# Mutating a minibinder against a bacterial response regulatory domain

The target was a bacterial response regulatory domain-containing protein, or one domain of it: MTRILLVEDHEEIWDFLSRRLQRRGYEVILAHDGQDGVDKAKVAAPDIVLLDMNLPILDGWTAARTIRADPSIPRIPIIALTAHAMSGDREKTLAAGCDDYHAKPVDFSRLLGQIEALLPATATEAAAQ

The starting design was a helical minibinder of 63 residues: PSLKEILLMKIRYYGKELGKTKEHIDTFNYFLEQAEQSDPKGDIEDTKEMMEIFERYVKKLQQ

Predicted complex (target, then binder):
Amino acid sequence: MTRILLVEDHEEIWDFLSRRLQRRGYEVILAHDGQDGVDKAKVAAPDIVLLDMNLPILDGWTAARTIRADPSIPRIPIIALTAHAMSGDREKTLAAGCDDYHAKPVDFSRLLGQIEALLPATATEAAAQ
Amino acid sequence: PSLKEILLMKIRYYGKELGKTKEHIDTFNYFLEQAEQSDPKGDIEDTKEMMEIFERYVKKLQQ
């Protein structure tokens, strides 16, 4: 089962988004601040990270850079959830080590497409069938 | 009315009654935006889950 690390501090957002992802067959691992997100990226072995940029304790850009700088964390796809769809945010997001971005408000159908595009479609895992 | 229409009416109603701070207003706008995106079929599990989460949020604000 594909594991998604969702790093989001707003309960109404993470509760709804996690239920929708779970109904699509994903396992969801929750982190509610940037440091919690970094810690869980190390220990929970997620297949992809959905990372809100506006987080308490450690913001999402710093969390992404921290994940990418840690040699103990494999290079996991990261989709940034951003408050703005401005061109500068895309460049900041990619510079922090994210693989894609998604401007809020979340468009769930489009977000699923971004997730699927970044997940390895490797044929090496027959159990994925 | 459909479950989606019921949800939208509730969000608008409680948004007027309880949306006092910027944080509250932003959260009601989040619910409104998500409810408008719900599945074209109208009465599916996404809408049911959103109704449950929304009603829990309203209860928090009324306490």

Every structure and binding effect described here was predicted by computation, and none was measured.

The site on the target had a nonpolar middle, including Ile13 and Phe16, between an acidic side (Glu11, Glu12, Asp15) and a basic side (Arg19, Arg20, Arg23). These residues lay in helices, as did Phe108, while Pro105, Val106 and Asp107 belonged to a neighboring loop. The binder faced this surface with helices 2 and 3. Each round compared one mutation with the parent sequence, meaning the best design up to that point.

## Round 1: p.Ile53Met

The mutation p.Ile53Met was predicted to diminish binding sharply and was set aside. Ile53, on binder helix 3, had nestled among the target's Glu12, Asp15, Phe16 and Arg19. With methionine, the binder could not be placed reliably on the target. A longer, more flexible chain may have been a poor fit for a space that suited compact, branched isoleucine.

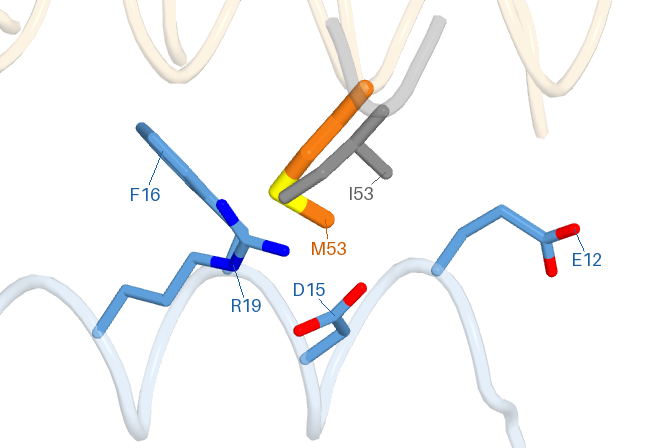
The p.Ile53Met site, with the old side chain in gray, the new one in orange, and target residues Glu12, Asp15, Phe16 and Arg19 in blue. Dashes in these pictures mark polar contacts in a single prediction; a bond that most other predictions lack is treated as absent in the text.

## Round 2: p.Met50Leu

With p.Met50Leu, predicted affinity was higher, and the variant became the parent sequence. Both side chains rested against the target's Phe16 from helix 3, but leucine has fewer rotatable bonds and may have settled on the ring at less cost. Elsewhere, the binder's Tyr30 gained a hydrogen bond to the backbone of target Glu12, which could also have contributed.

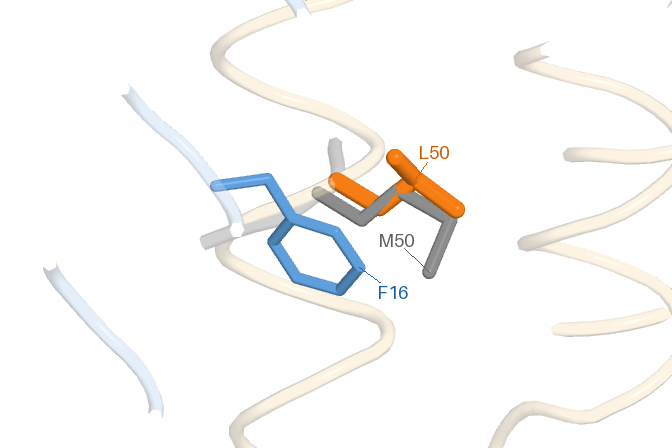
The mutation p.Met50Leu beside the target's Phe16.

## Round 3: p.Tyr30Trp

The calculation favored p.Tyr30Trp, which was carried forward with Leu50. On helix 2, tyrosine had leaned on the target's Glu12 and Ile13 and hydrogen-bonded to the Glu12 backbone. Tryptophan gave up that bond, kept the packing and reached Phe16 as well. Its broader ring probably covered the nonpolar patch more fully, enough to outweigh a further loss, the hydrogen bond from binder Gln34 to the backbone of target Val106.

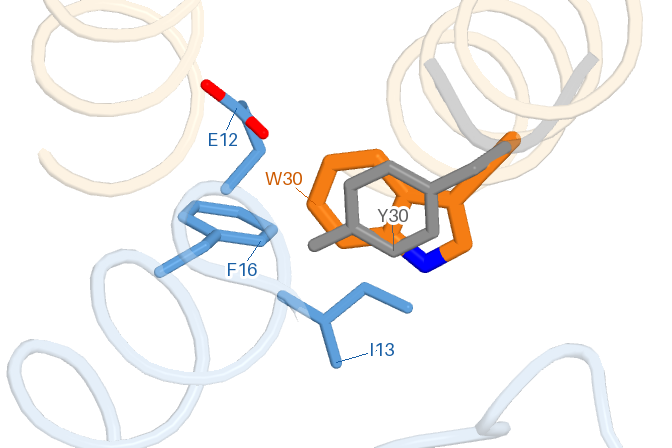
The mutation p.Tyr30Trp with target residues Glu12, Ile13 and Phe16.

## Round 4: p.Ser38Leu

The mutation p.Ser38Leu was predicted to boost binding and joined the parent sequence. Serine, in a binder loop, had made no lasting contact with the target, and leucine only grazed the target's Phe16 and Arg20. Binder Gln34 recovered its bond to the target's Val106 backbone, while binder Glu49 slipped off Phe16. So light a touch hardly explained the gain, and leucine may have acted partly by adjusting its neighbors.

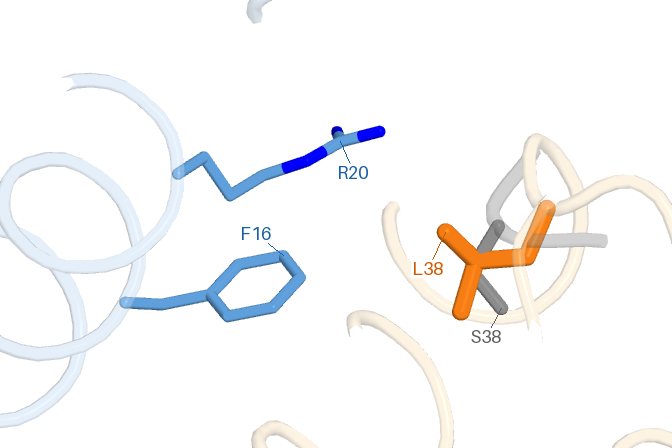
The mutation p.Ser38Leu near the target's Phe16 and Arg20.

## Round 5: p.Gln34Met

Predicted affinity was about the same with p.Gln34Met, so glutamine stayed. In the parent sequence, this helix 2 residue lay against target Phe16 and hydrogen-bonded to the Val106 backbone. Methionine kept the Phe16 contact and exchanged the bond for packing against target Pro105, apparently an even trade.

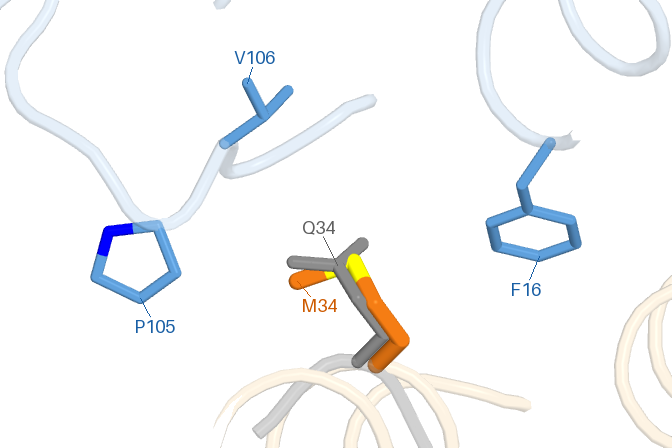
The mutation p.Gln34Met with target residues Phe16, Pro105 and Val106.

## Round 6: p.Gln34Trp

The modelled interaction became much weaker with p.Gln34Trp, which was dropped. Tryptophan touched the target's Phe16, Leu17 and Val106 but lacked glutamine's backbone hydrogen bond. Meanwhile, the binder's Trp30 lost its hold on target Glu12 and Phe16. Since methionine had done without the bond, the likelier cause was crowding between two bulky rings a helical turn apart.

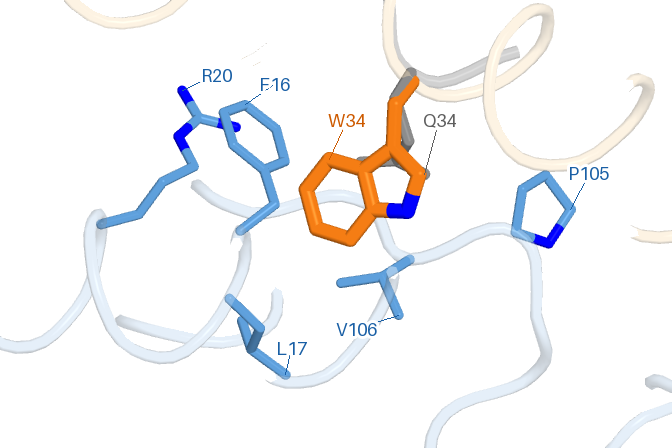
The mutation p.Gln34Trp among the target's Phe16, Leu17, Arg20, Pro105 and Val106.

## Round 7: p.Glu33Ile

The mutation p.Glu33Ile was predicted to be neutral and was not kept. Either residue on helix 2 lay against the target's Pro105, suggesting that the carbon stem of glutamate already served the purpose. The variant also lost the bond from binder Gln34 to the target's Val106 backbone, which might have offset any benefit.

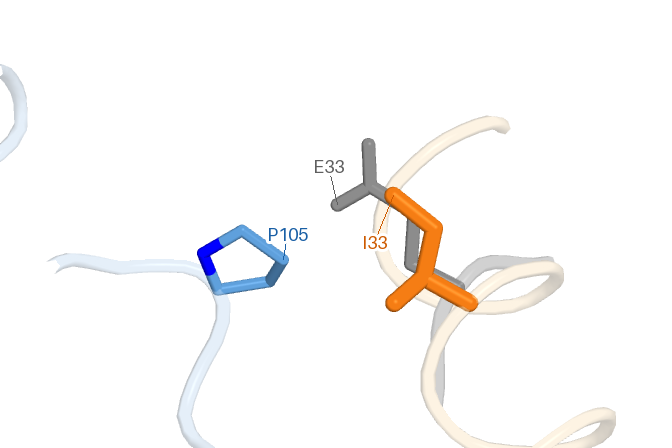
The mutation p.Glu33Ile next to the target's Pro105.

## Round 8: p.Ile53Asn

The calculation strongly disfavored p.Ile53Asn, and the parent sequence stood. Where isoleucine had fitted against target Glu12, Asp15, Phe16 and Arg19, asparagine yielded no trustworthy model of the complex. It is close to isoleucine in size, but its polar amide was probably a poor substitute for hydrocarbon beside the Phe16 ring.

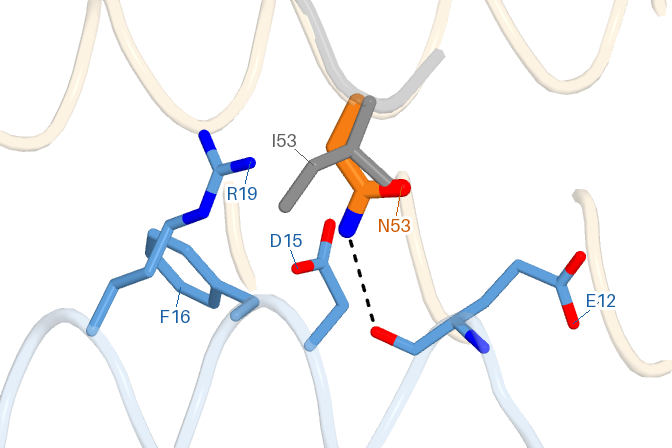
The mutation p.Ile53Asn with target residues Glu12, Asp15, Phe16 and Arg19.

## Round 9: p.Tyr57Met

Predicted affinity was lower with p.Tyr57Met, so tyrosine was retained. Its ring, on helix 3, had rested on the target's Glu12, which methionine only brushed. The binder's Lys60 also lost its salt bridge to that glutamate. The flat ring may have both covered Glu12 and held it in position for the lysine.

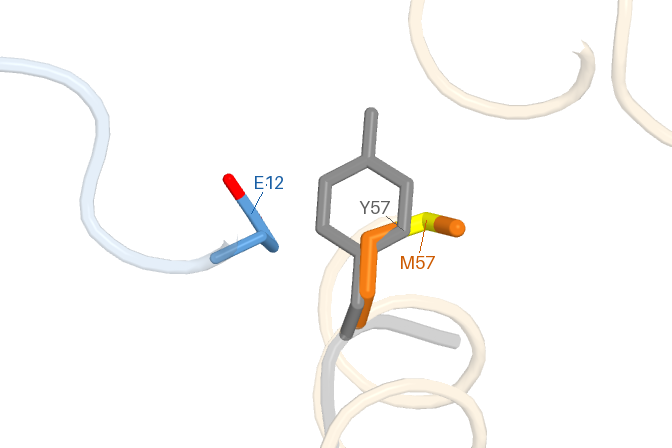
The mutation p.Tyr57Met beside the target's Glu12.

## Round 10: p.Ile53Glu

The mutation p.Ile53Glu was predicted to be highly deleterious and was discarded. No dependable bound arrangement emerged, so the new contacts were unknown. Glutamate would have removed isoleucine's nonpolar cover from target Phe16 and brought a negative charge near Glu12 and Asp15, costs that the nearby Arg19 presumably could not repay.

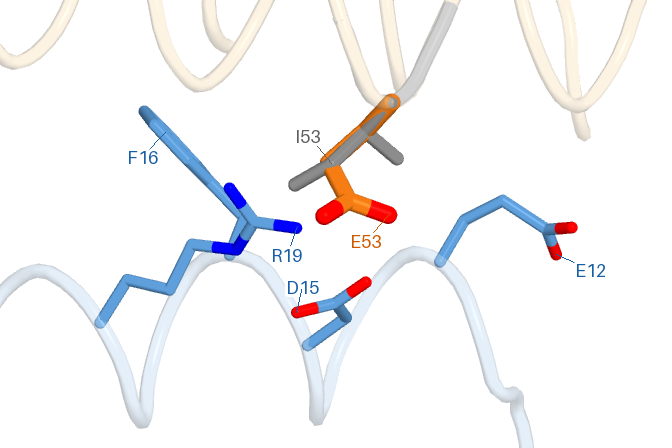
The p.Ile53Glu variant laid onto the earlier design's pose, with target residues Glu12, Asp15, Phe16 and Arg19.

## Round 11: p.Ile53Tyr

With p.Ile53Tyr, predicted affinity was far lower, and isoleucine remained. The binder's placement again became uncertain, perhaps because the ring was too large for the space among target Glu12, Asp15, Phe16 and Arg19. Together with methionine, asparagine and glutamate, this result suggested that the position depended on both shape and nonpolar character.

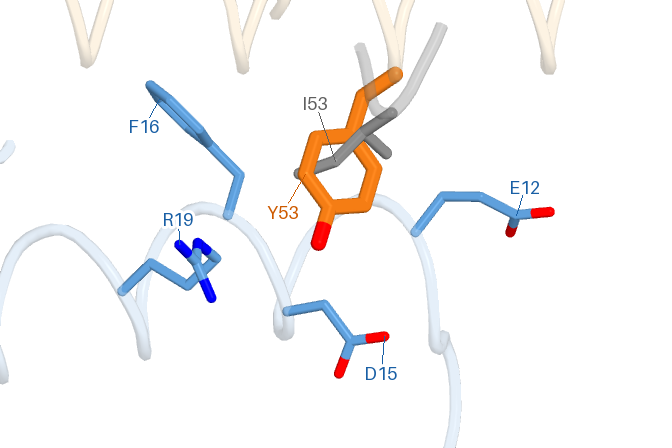
The mutation p.Ile53Tyr among the target's Glu12, Asp15, Phe16 and Arg19.

## Round 12: p.Gln37His

The modelled interaction weakened with p.Gln37His, which was not adopted. Glutamine had reached from helix 2 to hydrogen-bond with the target's Val106 backbone. Histidine found no stable partner, and binder Gln34 lost its own bond to Val106. The stiffer ring probably could not reproduce the amide's geometry. New contacts elsewhere, from binder Asp43 and Glu45 to target Arg23 and from binder Glu49 to target Phe16, did not make up the difference.

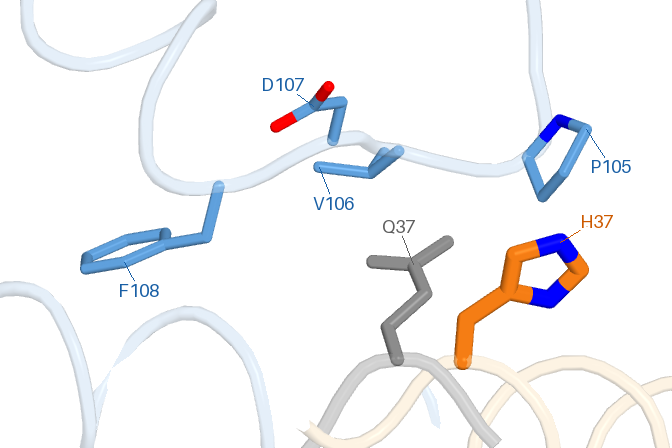
The mutation p.Gln37His with target residues Pro105, Val106, Asp107 and Phe108.

## Round 13: p.Glu49Gln

The calculation was essentially indifferent to p.Glu49Gln, leaving the parent sequence unchanged. Both residues lay along the target's Arg19 from helix 3, and glutamate's salt bridge to Arg23 became a hydrogen bond. At this side-chain length, a neutral polar partner seemed to serve about as well as a charged one.

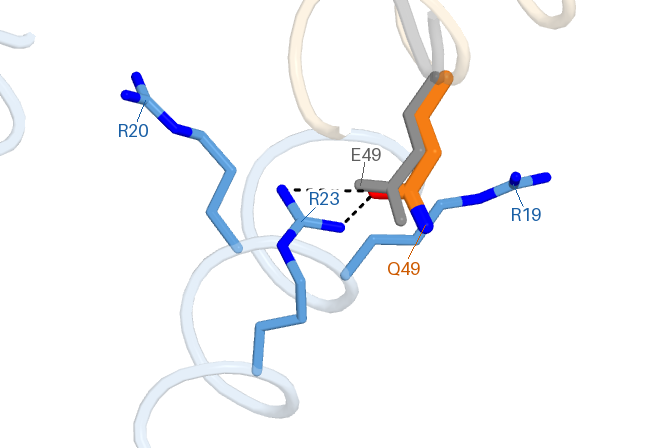
The mutation p.Glu49Gln near the target's Arg19, Arg20 and Arg23.

## Round 14: p.Arg56Lys

Predicted binding hardly changed with p.Arg56Lys, and arginine stayed. On helix 3, it had formed a salt bridge with target Asp15 while sitting close to the positive charge of target Arg19. Lysine paired with target Glu11 instead. Either basic residue could evidently find a partner on the acidic side of the site.

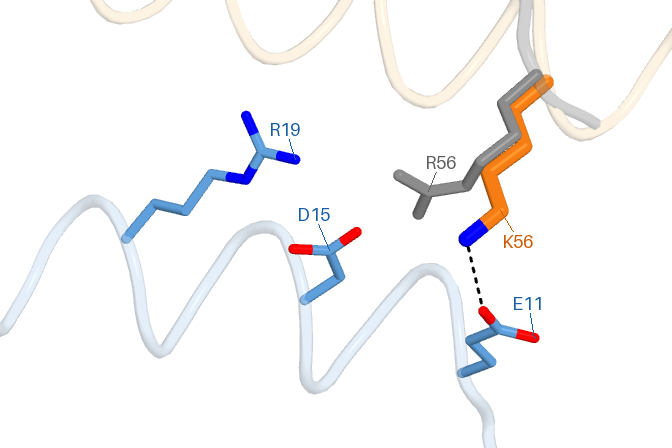
The mutation p.Arg56Lys with target residues Glu11, Asp15 and Arg19.

## Round 15: p.Leu50Phe

The mutation p.Leu50Phe was predicted to diminish binding greatly and was rejected. Phenylalanine met the target's Phe16, as leucine had, but binder Trp30 lost contact with that ring, and binder Gln37 lost its bond to the target's Val106 backbone. Methionine, leucine and phenylalanine are all hydrophobic, so fit probably separated them, with the bulkiest disturbing the surrounding interface.

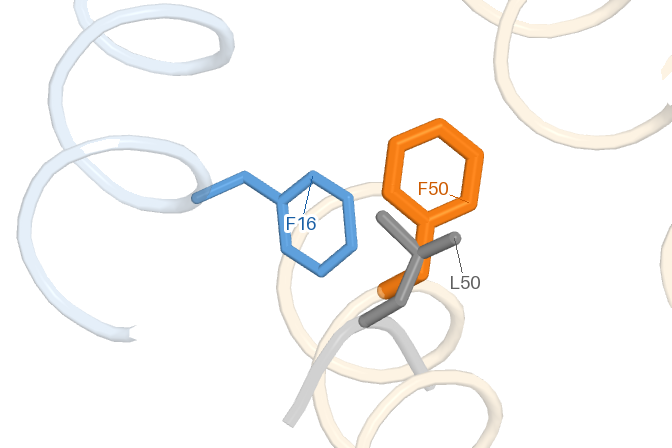
The mutation p.Leu50Phe beside the target's Phe16.

## Round 16: p.Glu49Asp

The modelled interaction grew stronger with p.Glu49Asp, which entered the parent sequence. Glutamate had lain along target Arg19 and formed a salt bridge with Arg23. Aspartate preserved these contacts, added a salt bridge to Arg19 and touched Phe16, while binder Glu45 came to rest on Arg23. Since removing the charge with glutamine had mattered little, the shorter chain probably helped by putting the charge in a more useful place.

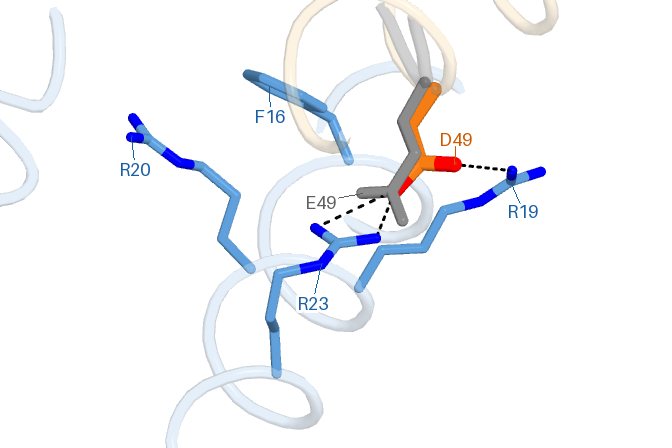
The mutation p.Glu49Asp with target residues Phe16, Arg19, Arg20 and Arg23.

## Round 17: p.Phe54Leu

The predicted effect of p.Phe54Leu was neutral, and it was not carried forward. Although position 54 directly followed Ile53 on binder helix 3, neither side chain engaged the target consistently. Consecutive residues in a helix point in different directions, which may explain why their tolerance differed so much.

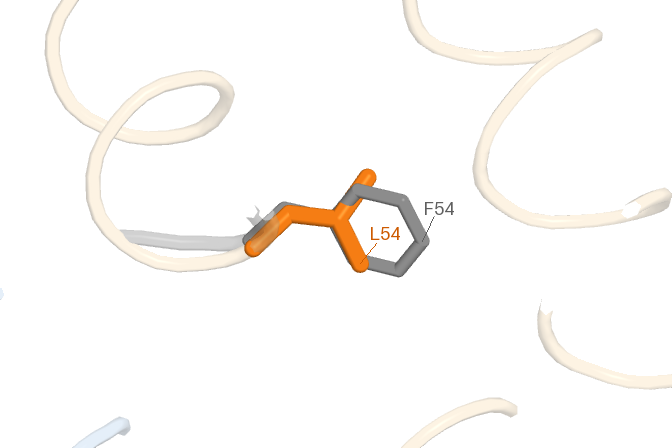
The mutation p.Phe54Leu, with no target residue near enough to be drawn.

## Round 18: p.Thr27Met

With p.Thr27Met, predicted affinity stayed about level, and threonine was kept. It had made no persistent target contact from helix 2, whereas methionine reached the target's Glu12 and Ile13. Binder Gln37 also gained a hydrogen bond to the backbone of target Phe108. The contacts did not explain why these additions brought no benefit.

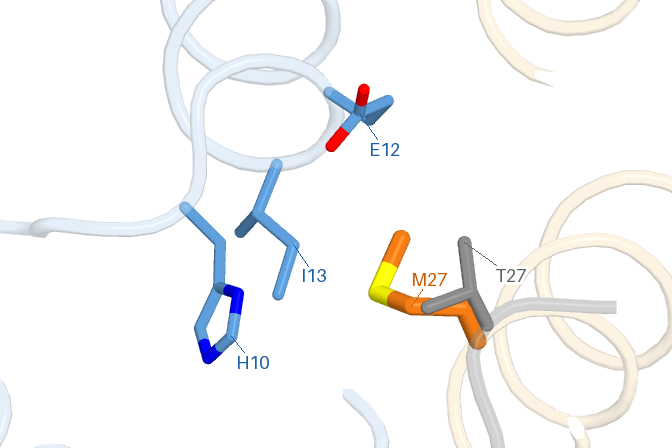
The mutation p.Thr27Met near the target's His10, Glu12 and Ile13.

## Round 19: p.Asp46Ala

The calculation neither favored nor disfavored p.Asp46Ala, so aspartate remained. From helix 3, it had pressed against target Phe16 and Arg20 and formed salt bridges with Arg20 and Arg23. Alanine kept only the Phe16 contact. However, binder Asp43 now paired with Arg20 and binder Glu45 with Arg23, so neighboring acids probably compensated.

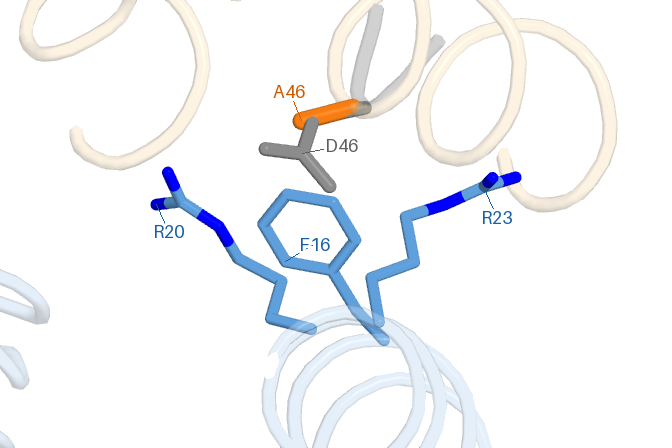
The mutation p.Asp46Ala with target residues Phe16, Arg20 and Arg23.

## The final design

The best design combined p.Tyr30Trp, p.Ser38Leu, p.Glu49Asp and p.Met50Leu. Its predicted affinity was far higher than that of the starting design, and its interface was modelled with confidence.

Its sequence was: PSLKEILLMKIRYYGKELGKTKEHIDTFNWFLEQAEQLDPKGDIEDTKDLMEIFERYVKKLQQ

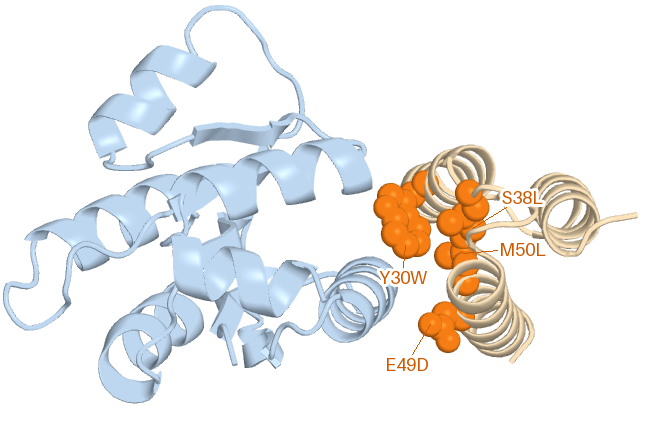
The whole final complex, with the target in pale blue, the binder in pale orange and the side chains that differ from the start as orange spheres.

## What this target wants from a binder

The predictions favored closely fitted nonpolar side chains around the target's Phe16: a broad tryptophan at binder position 30, leucine at 50 and isoleucine at 53, where every replacement tried was strongly disfavored. Leucine at loop position 38 was also favored, though its role was less clear.

Around this core, the calculation preferred polar groups matched to each edge. Binder Gln37 bonded to the target's Val106 backbone, while position 34 accepted glutamine or methionine. The target's arginines were best served by a short acid at binder position 49, with other acids nearby apparently able to cover for Asp46. On the target's acidic side, the favored arrangement had binder Tyr57 against Glu12, supported by Lys60 and either arginine or lysine at 56.

The predictions argued against altering binder Ile53, placing bulky aromatic rings at 34 or 50, and giving up the amide at 37 or the ring at 57. Extra contact alone did not ensure higher predicted affinity, particularly when it displaced the packing around the target's Phe16.